# Substitutions in a nanobody designed against the tail tube GTA-gp10-like protein

Target, the tail tube GTA-gp10-like protein: MAIEEKPFPLDVNEARGEVALWVDDVPLVLAAEMGRLSAVSTRLQCKSLNDLFLRLSDVEAAATVAGIELLTVKGKPLEAITKLKLKHFGDCRVAFLAVLAHHFDGEDPGNVEAADKAA

Starting nanobody, numbered sequentially along the chain: QVQLVESGGGSVQAGGSLRLSCAASGKTQNIILMGWFRQAPGKEREGVAALFLDEGTKYYADSVKGRFTVSLDNAKNTVYLQMNSLKPEDTALYYCAALVEEDDGDDDELLQTYWGQGTQVTVSA

Backbone model:
Amino acid sequence: MAIEEKPFPLDVNEARGEVALWVDDVPLVLAAEMGRLSAVSTRLQCKSLNDLFLRLSDVEAAATVAGIELLTVKGKPLEAITKLKLKHFGDCRVAFLAVLAHHFDGEDPGNVEAADKAA
Amino acid sequence: QVQLVESGGGSVQAGGSLRLSCAASGKTQNIILMGWFRQAPGKEREGVAALFLDEGTKYYADSVKGRFTVSLDNAKNTVYLQMNSLKPEDTALYYCAALVEEDDGDDDELLQTYWGQGTQVTVSA
């Protein structure tokens, strides 16, 4: 009767900006906590947050692998990375941008002003 | 294309150490990541450790953290896995893998994972 669905098997706290991502059959939960974003930016040698946004939104293997490794808060990112094919980059890009959009107040860099004030 | 040759497997008693090597040859300039995976009988292949060639950053599965160390030769063509404090549950066929960005397109061709033949590690109690 009921067809077995493939529900997402990890807990996703959307209020905290967590985003679900499948790479092949590997479930991941991503989040853009400030420390993780800094780690990605450093790994990719980004010069600005805009540069980070462009690198993660492009079809680029090194940036995509870094995003999976460093933004995953639940799941097994190494397993996902080995199954990564170009057909998965669309979903990864969407997830990365969703994570960034949440962090920057809905795709607006309003958080940049807030961070500046919070100094 | 890339060829991977593993070596260094063998038998050791629990608590012992082994060092695996993976030499990459062929079109190696586009390797993004080299890593180690293992497969025990009746289980799915699982990731053990990996090294990102551009930045040298390392990744380890929780089950091996503190016991295994992955490293890269300066030539960036050979990756090692130093396995210390080995346990019987580490017994598996160990594979080297390389994720390569191909510059010559087939269909979804621009990324390819290459696998070695595997080297057996057996840890007896």
């Amino acid at each position: 009767m009921a067809i077995e669905e493939k529900p997402f098997p990890l807990d996703v706290n959307e209020a905290r900006g967590e985003v679900a991502l499948w790479v092949d059959d590997v479930p991941l939960v991503l989040a853009a906590e400030m420390g993780r974003l800094s780690a990605v930016s450093t790994r990719l040698q980004c010069k600005s947050l805009n540069d980070l946004f462009l690198r993660l939104s492009d079809v680029e293997a090194a940036a995509t692998v870094a995003g999976i490794e460093l933004l995953t808060v639940k799941g097994k990112p190494l397993e996902a990375i080995t199954k990564l094919k170009l057909k998965h980059f669309g979903d990864c890009r969407v997830a990365f941008l969703a994570v960034l959009a949440h962090h920057f107040d809905g795709e607006d860099p309003g958080n940049v002003e807030a961070a500046d004030k919070a100094a | 294309q890339v060829q991977l040759v593993e070596s260094g497997g063998g038998s050791v008693q629990a608590g012992g150490s082994l060092r695996l090597s993976c030499a990459a040859s062929g079109k190696t300039q586009n390797i993004i990541l080299m890593g180690w995976f293992r497969q025990a009988p009746g289980k799915e292949r699982e990731g053990v450790a990996a090294l990102f060639l551009d930045e040298g950053t390392k990744y380890y599965a929780d089950s091996v953290k503190g016991r295994f160390t992955v490293s890269l030769d300066n030539a960036k063509n050979t990756v090692y896995l130093q396995m210390n404090s080995l346990k019987p549950e580490d017994t598996a066929l160990y594979y080297c893998a390389a994720l390569v960005e191909e510059d010559d397109g087939d269909d979804d061709e621009l990324l390819q994972t290459y696998w070695g033949q595997g080297t057996q590690v057996t840890v007896s109690a």

All structures and binding effects described here are computed, not measured.

## D108T and L110Y

The modelled interface after D108T and L110Y is plausibly less stable than that of the starting design, which remains the template. In CDR3, D108 only grazes target L86 and K87, while L110 rests against L86. The variant has no reliable pose; a bulkier, more polar tyrosine may suit that hydrophobic contact poorly.

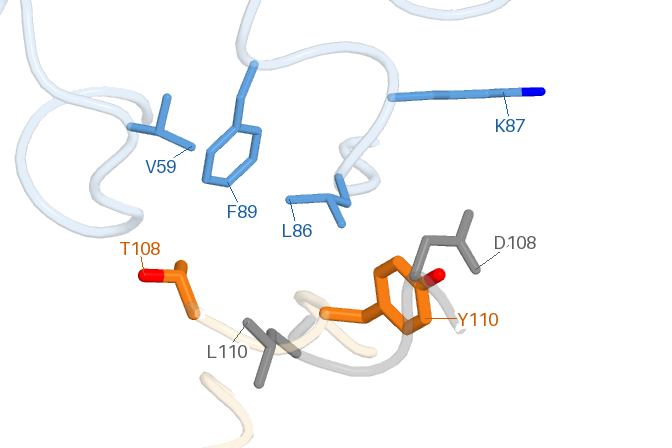
L110Y and D108T near target L86, K87 and F89, with old side chains gray, new ones orange and target residues blue. The close-ups each come from a single predicted structure, whose polar contacts are dashed; some don't hold up in repeat predictions, and the text doesn't count them.

## L110S and T113A

With L110S and T113A, predicted binding goes down, and the template stands. Serine gives up the hydrophobic bulk that meets target L86, and alanine lacks the hydroxyl with which binder T113 can hydrogen-bond to the backbone of target T82. Either loss could explain why no dependable pose emerges.

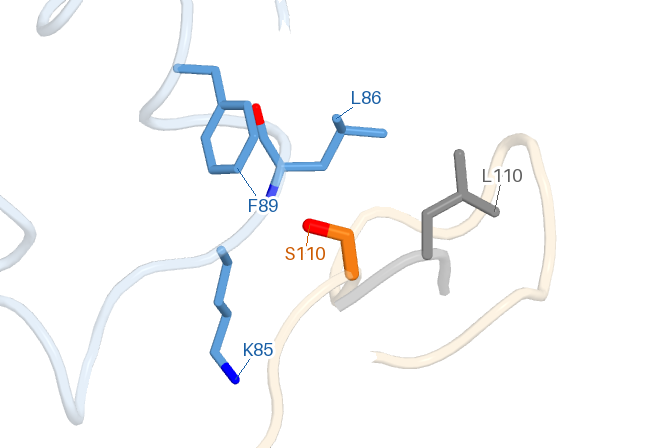
L110S near target K85, L86 and F89.

## F52V, E55K, T57S and D108E

The variant with F52V, E55K, T57S and D108E shows a loss in predicted affinity and is set aside. In the template's CDR2, F52 covers target V65, E69 and I81, while E55 forms a salt bridge and T57 a hydrogen bond with target R43. The new pose is uncertain, but valine offers less surface and lysine would likely repel the arginine.

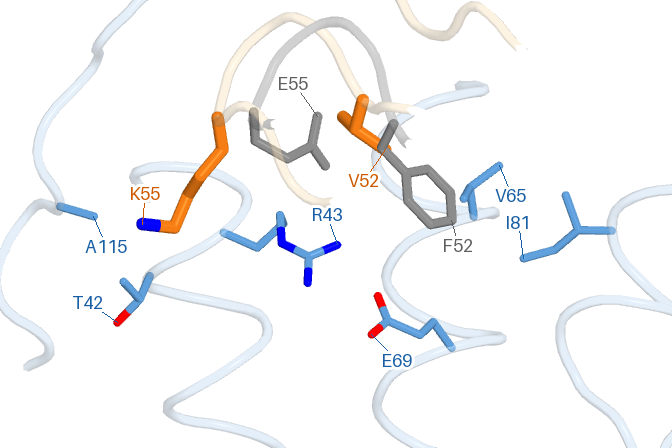
F52V and E55K near target R43, V65, E69 and I81.

## A50L and F52P

It would seem that A50L and F52P leave predicted affinity lower, so neither is kept. Binder A50 lies against target L78, where leucine may be too large, and proline removes the F52 ring while constraining the CDR2 backbone. The model cannot place this variant with confidence.

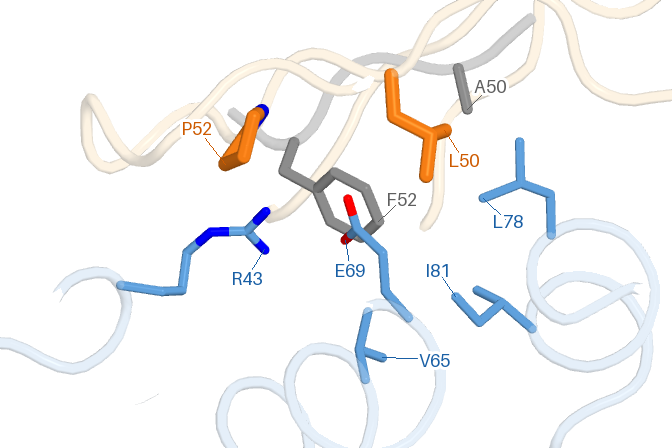
F52P and A50L near target V65, E69, L78 and I81.

## F52R, D108Y, L110I and L111Y

After F52R, D108Y, L110I and L111Y, the computed interface is plausibly less stable, and the template is unchanged. Binder L111 normally sits among target A61, L84 and F89, a nonpolar patch that may not accommodate tyrosine. Arginine also brings charge to the largely hydrophobic site of binder F52. With no settled pose, the causes cannot be separated.

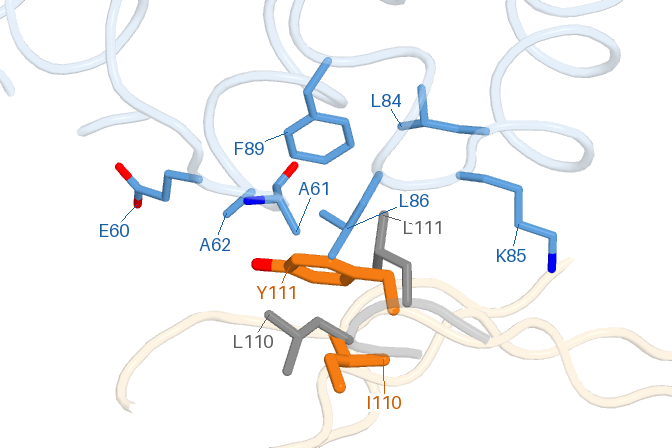
L111Y and L110I near target A61, L84, L86 and F89, with the variant laid onto the template's pose.

## I32W and E109F

With I32W and E109F, predicted binding stays roughly put, and the template is retained. In CDR1, I32 barely reaches target A61, whereas tryptophan covers A61, A62 and V65. In CDR3, the new F109 meets target A61 and F89, where glutamate had no lasting contact. However, binder L110 loses target L86, and binder L111 loses L84 and F89, so the rings appear to trade one set of contacts for another.

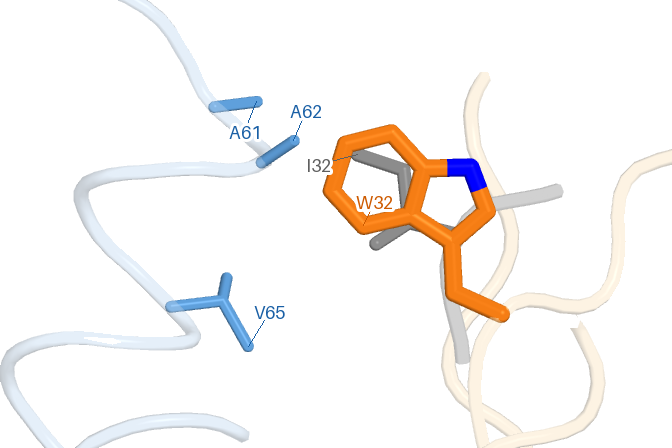
I32W beside target A61, A62 and V65.

## T57G and D108E

The variant with T57G and D108E shows a gain in predicted affinity and becomes the template. Glycine gives up the hydrogen bond to target R43, binder E55 loses its salt bridge there, and E108 makes no steady contact. Elsewhere, binder E44 gains a salt bridge to target K76 and binder Q112 a hydrogen bond to target K85. The benefit may therefore be indirect, arising from a shift in how the nanobody sits.

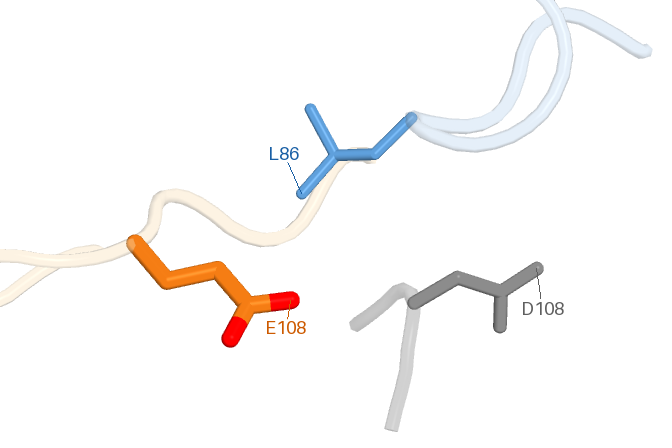
D108E near target L86, with the previous binder laid onto the new pose.

## F52K, Y59Q, L99D and L111F

It would seem that F52K, Y59Q, L99D and L111F leave predicted affinity far lower; none is kept, and no reliable pose results. CDR2 loses both the F52 ring and the Y59 ring, which rests on target E69, P77 and L78. Aspartate puts charge near hydrophobic target V65 and I81, and phenylalanine may crowd the site of binder L111 at target L84, K85 and F89.

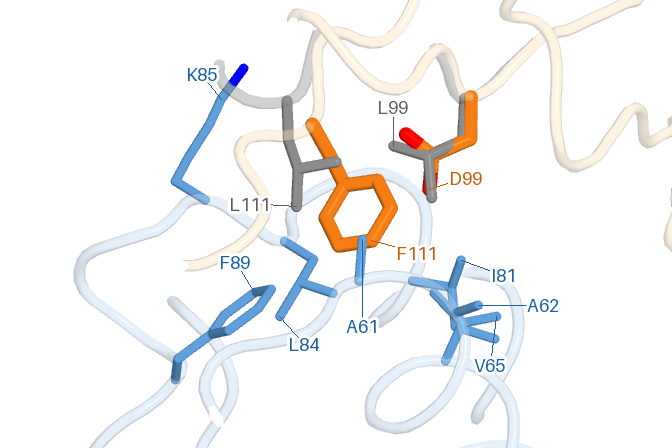
L111F and L99D near target V65, I81, L84 and F89, with the variant laid onto the template's pose.

## L33I and Y59W

The modelled interface after L33I and Y59W is plausibly much less stable, so the template stands. CDR1 residue 33 exchanges a glancing contact with target I81 for packing against V65, and tryptophan meets the same target E69, P77 and L78 as tyrosine. These contacts do not explain so large a decline.

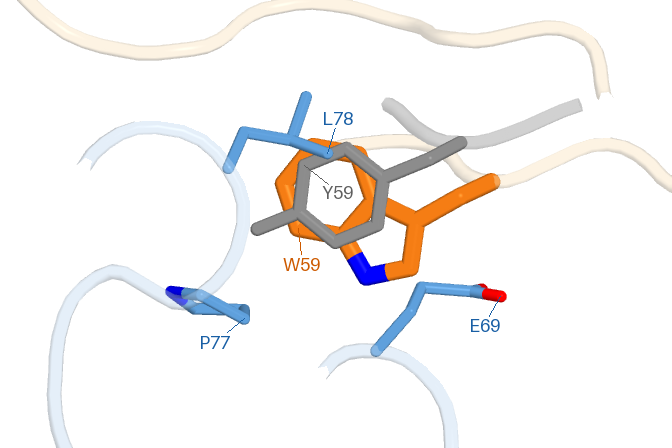
Y59W beside target E69, P77 and L78.

## Y59V and E101F

With Y59V and E101F, predicted binding goes down sharply, and both are dropped. Valine probably cannot span target E69, P77 and L78 as tyrosine does, while phenylalanine adds bulk where CDR3 residue E101 only brushes target A61. The variant's placement is unresolved.

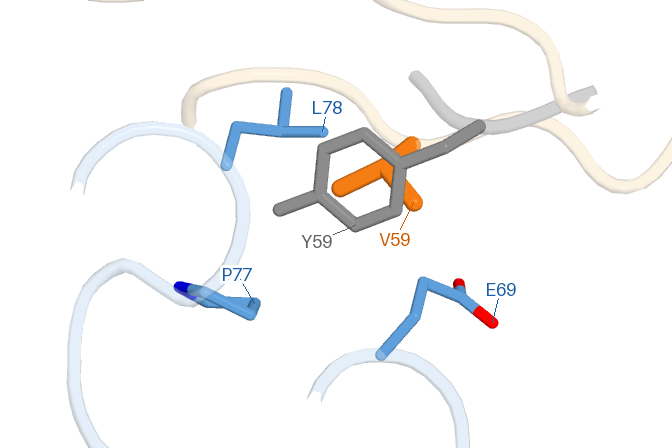
Y59V near target E69, P77 and L78.

## G105P and T113I

The variant with G105P and T113I shows a loss in predicted affinity and is not adopted. CDR3 residue 105 has no steady contact in either form, although proline may restrict the loop. Isoleucine still touches target T82 but lacks threonine's hydrogen bond to its backbone. Binder E55 and L110 pick up target Q45 and F89, respectively, while binder E44 loses its salt bridge and binder L111 its packing and backbone hydrogen bond with target K85.

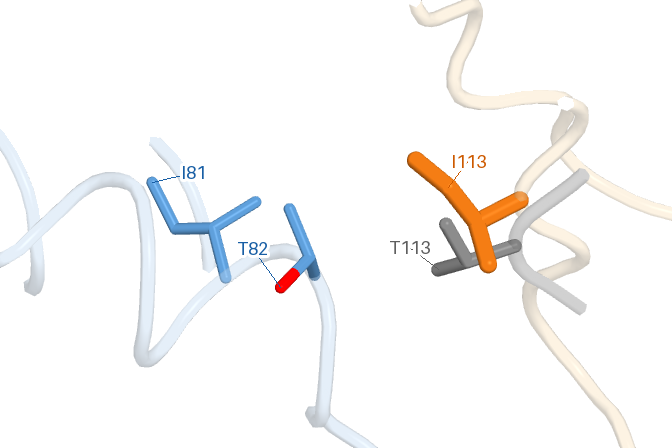
T113I beside target I81 and T82.

## I31V, E55D, L111I and Q112E

It would seem that I31V, E55D, L111I and Q112E leave predicted affinity lower, and the template is kept. CDR1 residue 31 stays clear of the target, D55 restores a salt bridge to target R43, and binder L99 gains target I81. Binder I111 keeps target L84 and F89 and adds A61, but residues 111 and 112 both lose their hydrogen bonds to target K85, which may outweigh the gains.

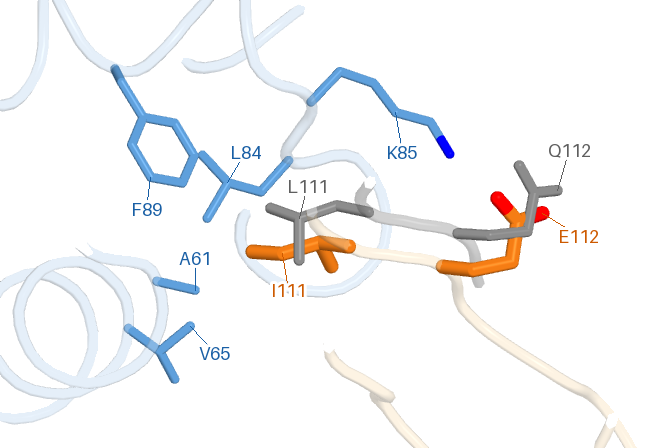
L111I and Q112E near target A61, L84, K85 and F89.

## I32V, F52Y, G57H and Y59L

After I32V, F52Y, G57H and Y59L, the computed interface is plausibly far less stable, and the variant is discarded without a trustworthy pose. Binder I32 and G57 are marginal contacts, though histidine adds bulk near target R43. Residue 52 gains a hydroxyl near target V65 and E69, and residue 59 loses its ring over target P77 and L78; any of these could contribute.

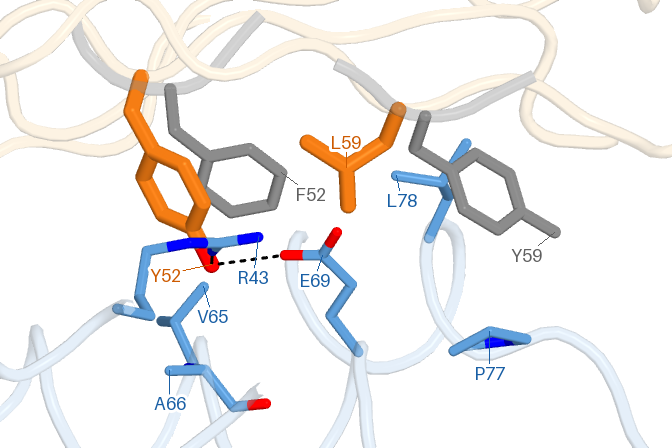
F52Y and Y59L near target V65, E69, P77 and L78.

## D54A and E109D

With D54A and E109D, predicted binding goes up, and both enter the template. CDR2 residue 54 has no steady contact before or after, and D109 in CDR3 only just reaches target K85. Direct contacts hardly account for the improvement; loop shape or the removal of a negative charge may matter.

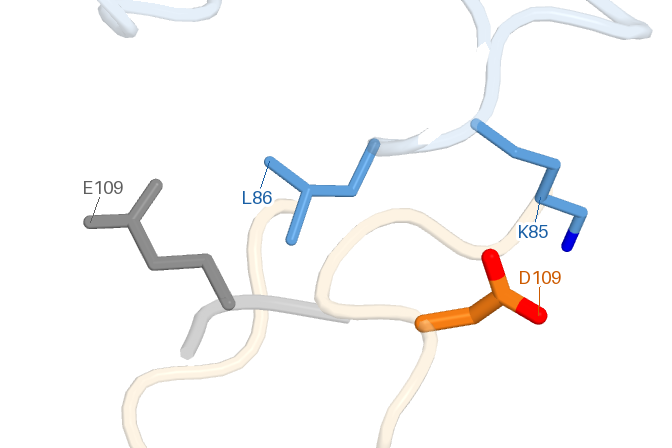
E109D near target K85 and L86, with the previous binder laid onto the new pose.

## L111Q and T113F

The variant with L111Q and T113F shows a large loss in predicted affinity and is rejected. Glutamine brings a polar amide to hydrophobic target L84 and F89, while phenylalanine replaces a small hydrogen-bonding residue at target T82 with a large ring. These mismatches may explain the lack of a credible pose.

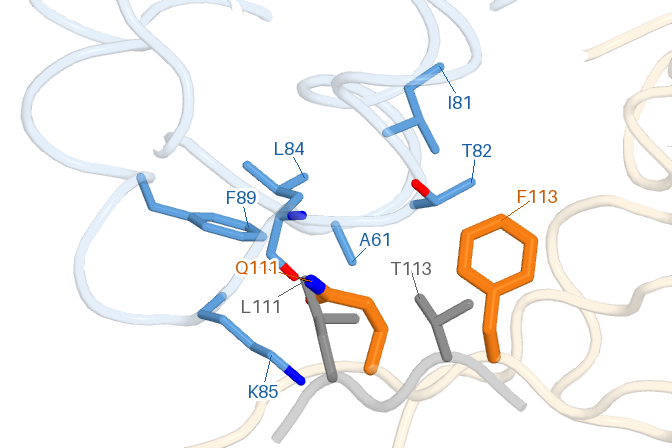
L111Q and T113F near target T82, L84, K85 and F89.

## F52I and L99R

It would seem that F52I and L99R leave predicted affinity much lower, so the template stands. Binder F52 packs against target V65, E69 and I81, and binder L99 lightly touches V65 and I81. The variant's pose is uncertain, but losing the ring and introducing charge could both disturb this mostly nonpolar surface.

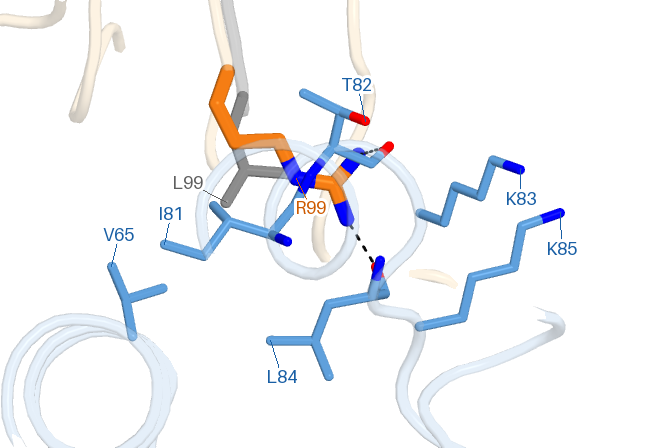
L99R near target V65, I81 and T82.

## L33F, E55D, D103E and T113I

The modelled interface after L33F, E55D, D103E and T113I is plausibly far more stable, and this variant becomes the template. Binder residue 33 moves from target I81 to L78, while binder L99 now packs against V65 and I81, and binder F52 shifts from V65 toward R43. D55 keeps the salt bridge to target R43 that E55 makes in the preceding template, and CDR3 residue 103 stays out of contact. I113 retains packing on target T82 without the hydrogen bond; the binder E44 salt bridge and L111 backbone hydrogen bond also disappear.

Better hydrophobic packing may outweigh these polar losses. No substitution can be credited alone, and both E55D and T113I also occur in variants that fare worse.

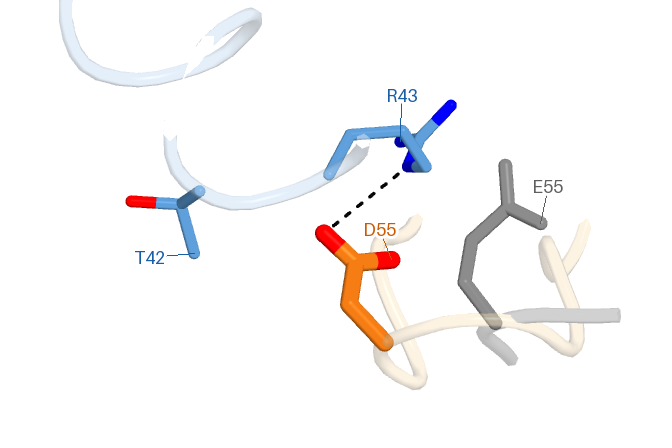
E55D beside target T42 and R43.

## The resulting design

The best design carries L33F, D54A, E55D, T57G, D103E, D108E, E109D and T113I. It is predicted to bind far better than the starting nanobody, with a confidently modelled interface.

Its sequence: QVQLVESGGGSVQAGGSLRLSCAASGKTQNIIFMGWFRQAPGKEREGVAALFLADGGKYYADSVKGRFTVSLDNAKNTVYLQMNSLKPEDTALYYCAALVEEEDGDDEDLLQIYWGQGTQVTVSA

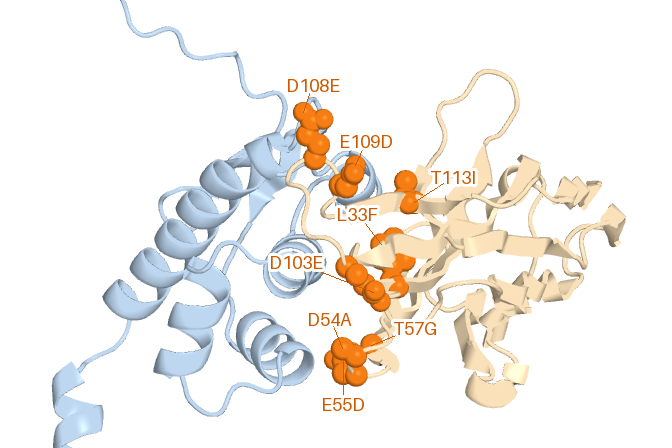
The whole complex, with the target pale blue, the binder pale orange and side chains that differ from the start as orange spheres.

## What the target asks of a binder

The predictions favor hydrophobic coverage of the target's helices. Target L78 is surrounded by binder F33, A50, Y59 and framework F37, while target T82 meets binder F37, I113 and framework W115. Aliphatic side chains suit the neighboring surface: binder L99 lies on target V65 and I81, L110 on A61 and F89, and L111 on A61, V65 and L84. Polar support comes from an acidic binder residue 55 paired with target R43 and a backbone hydrogen bond from binder G47 to target E79.

The predictions also favor keeping binder F52, Y59 and L111, since every variant replacing one of them fares worse, even with a similar side chain. They argue against charge at binder positions 52 and 99, a basic residue at 55, and polar or aromatic replacements at 110 and 111. Because every variant combines substitutions, these preferences remain inferences.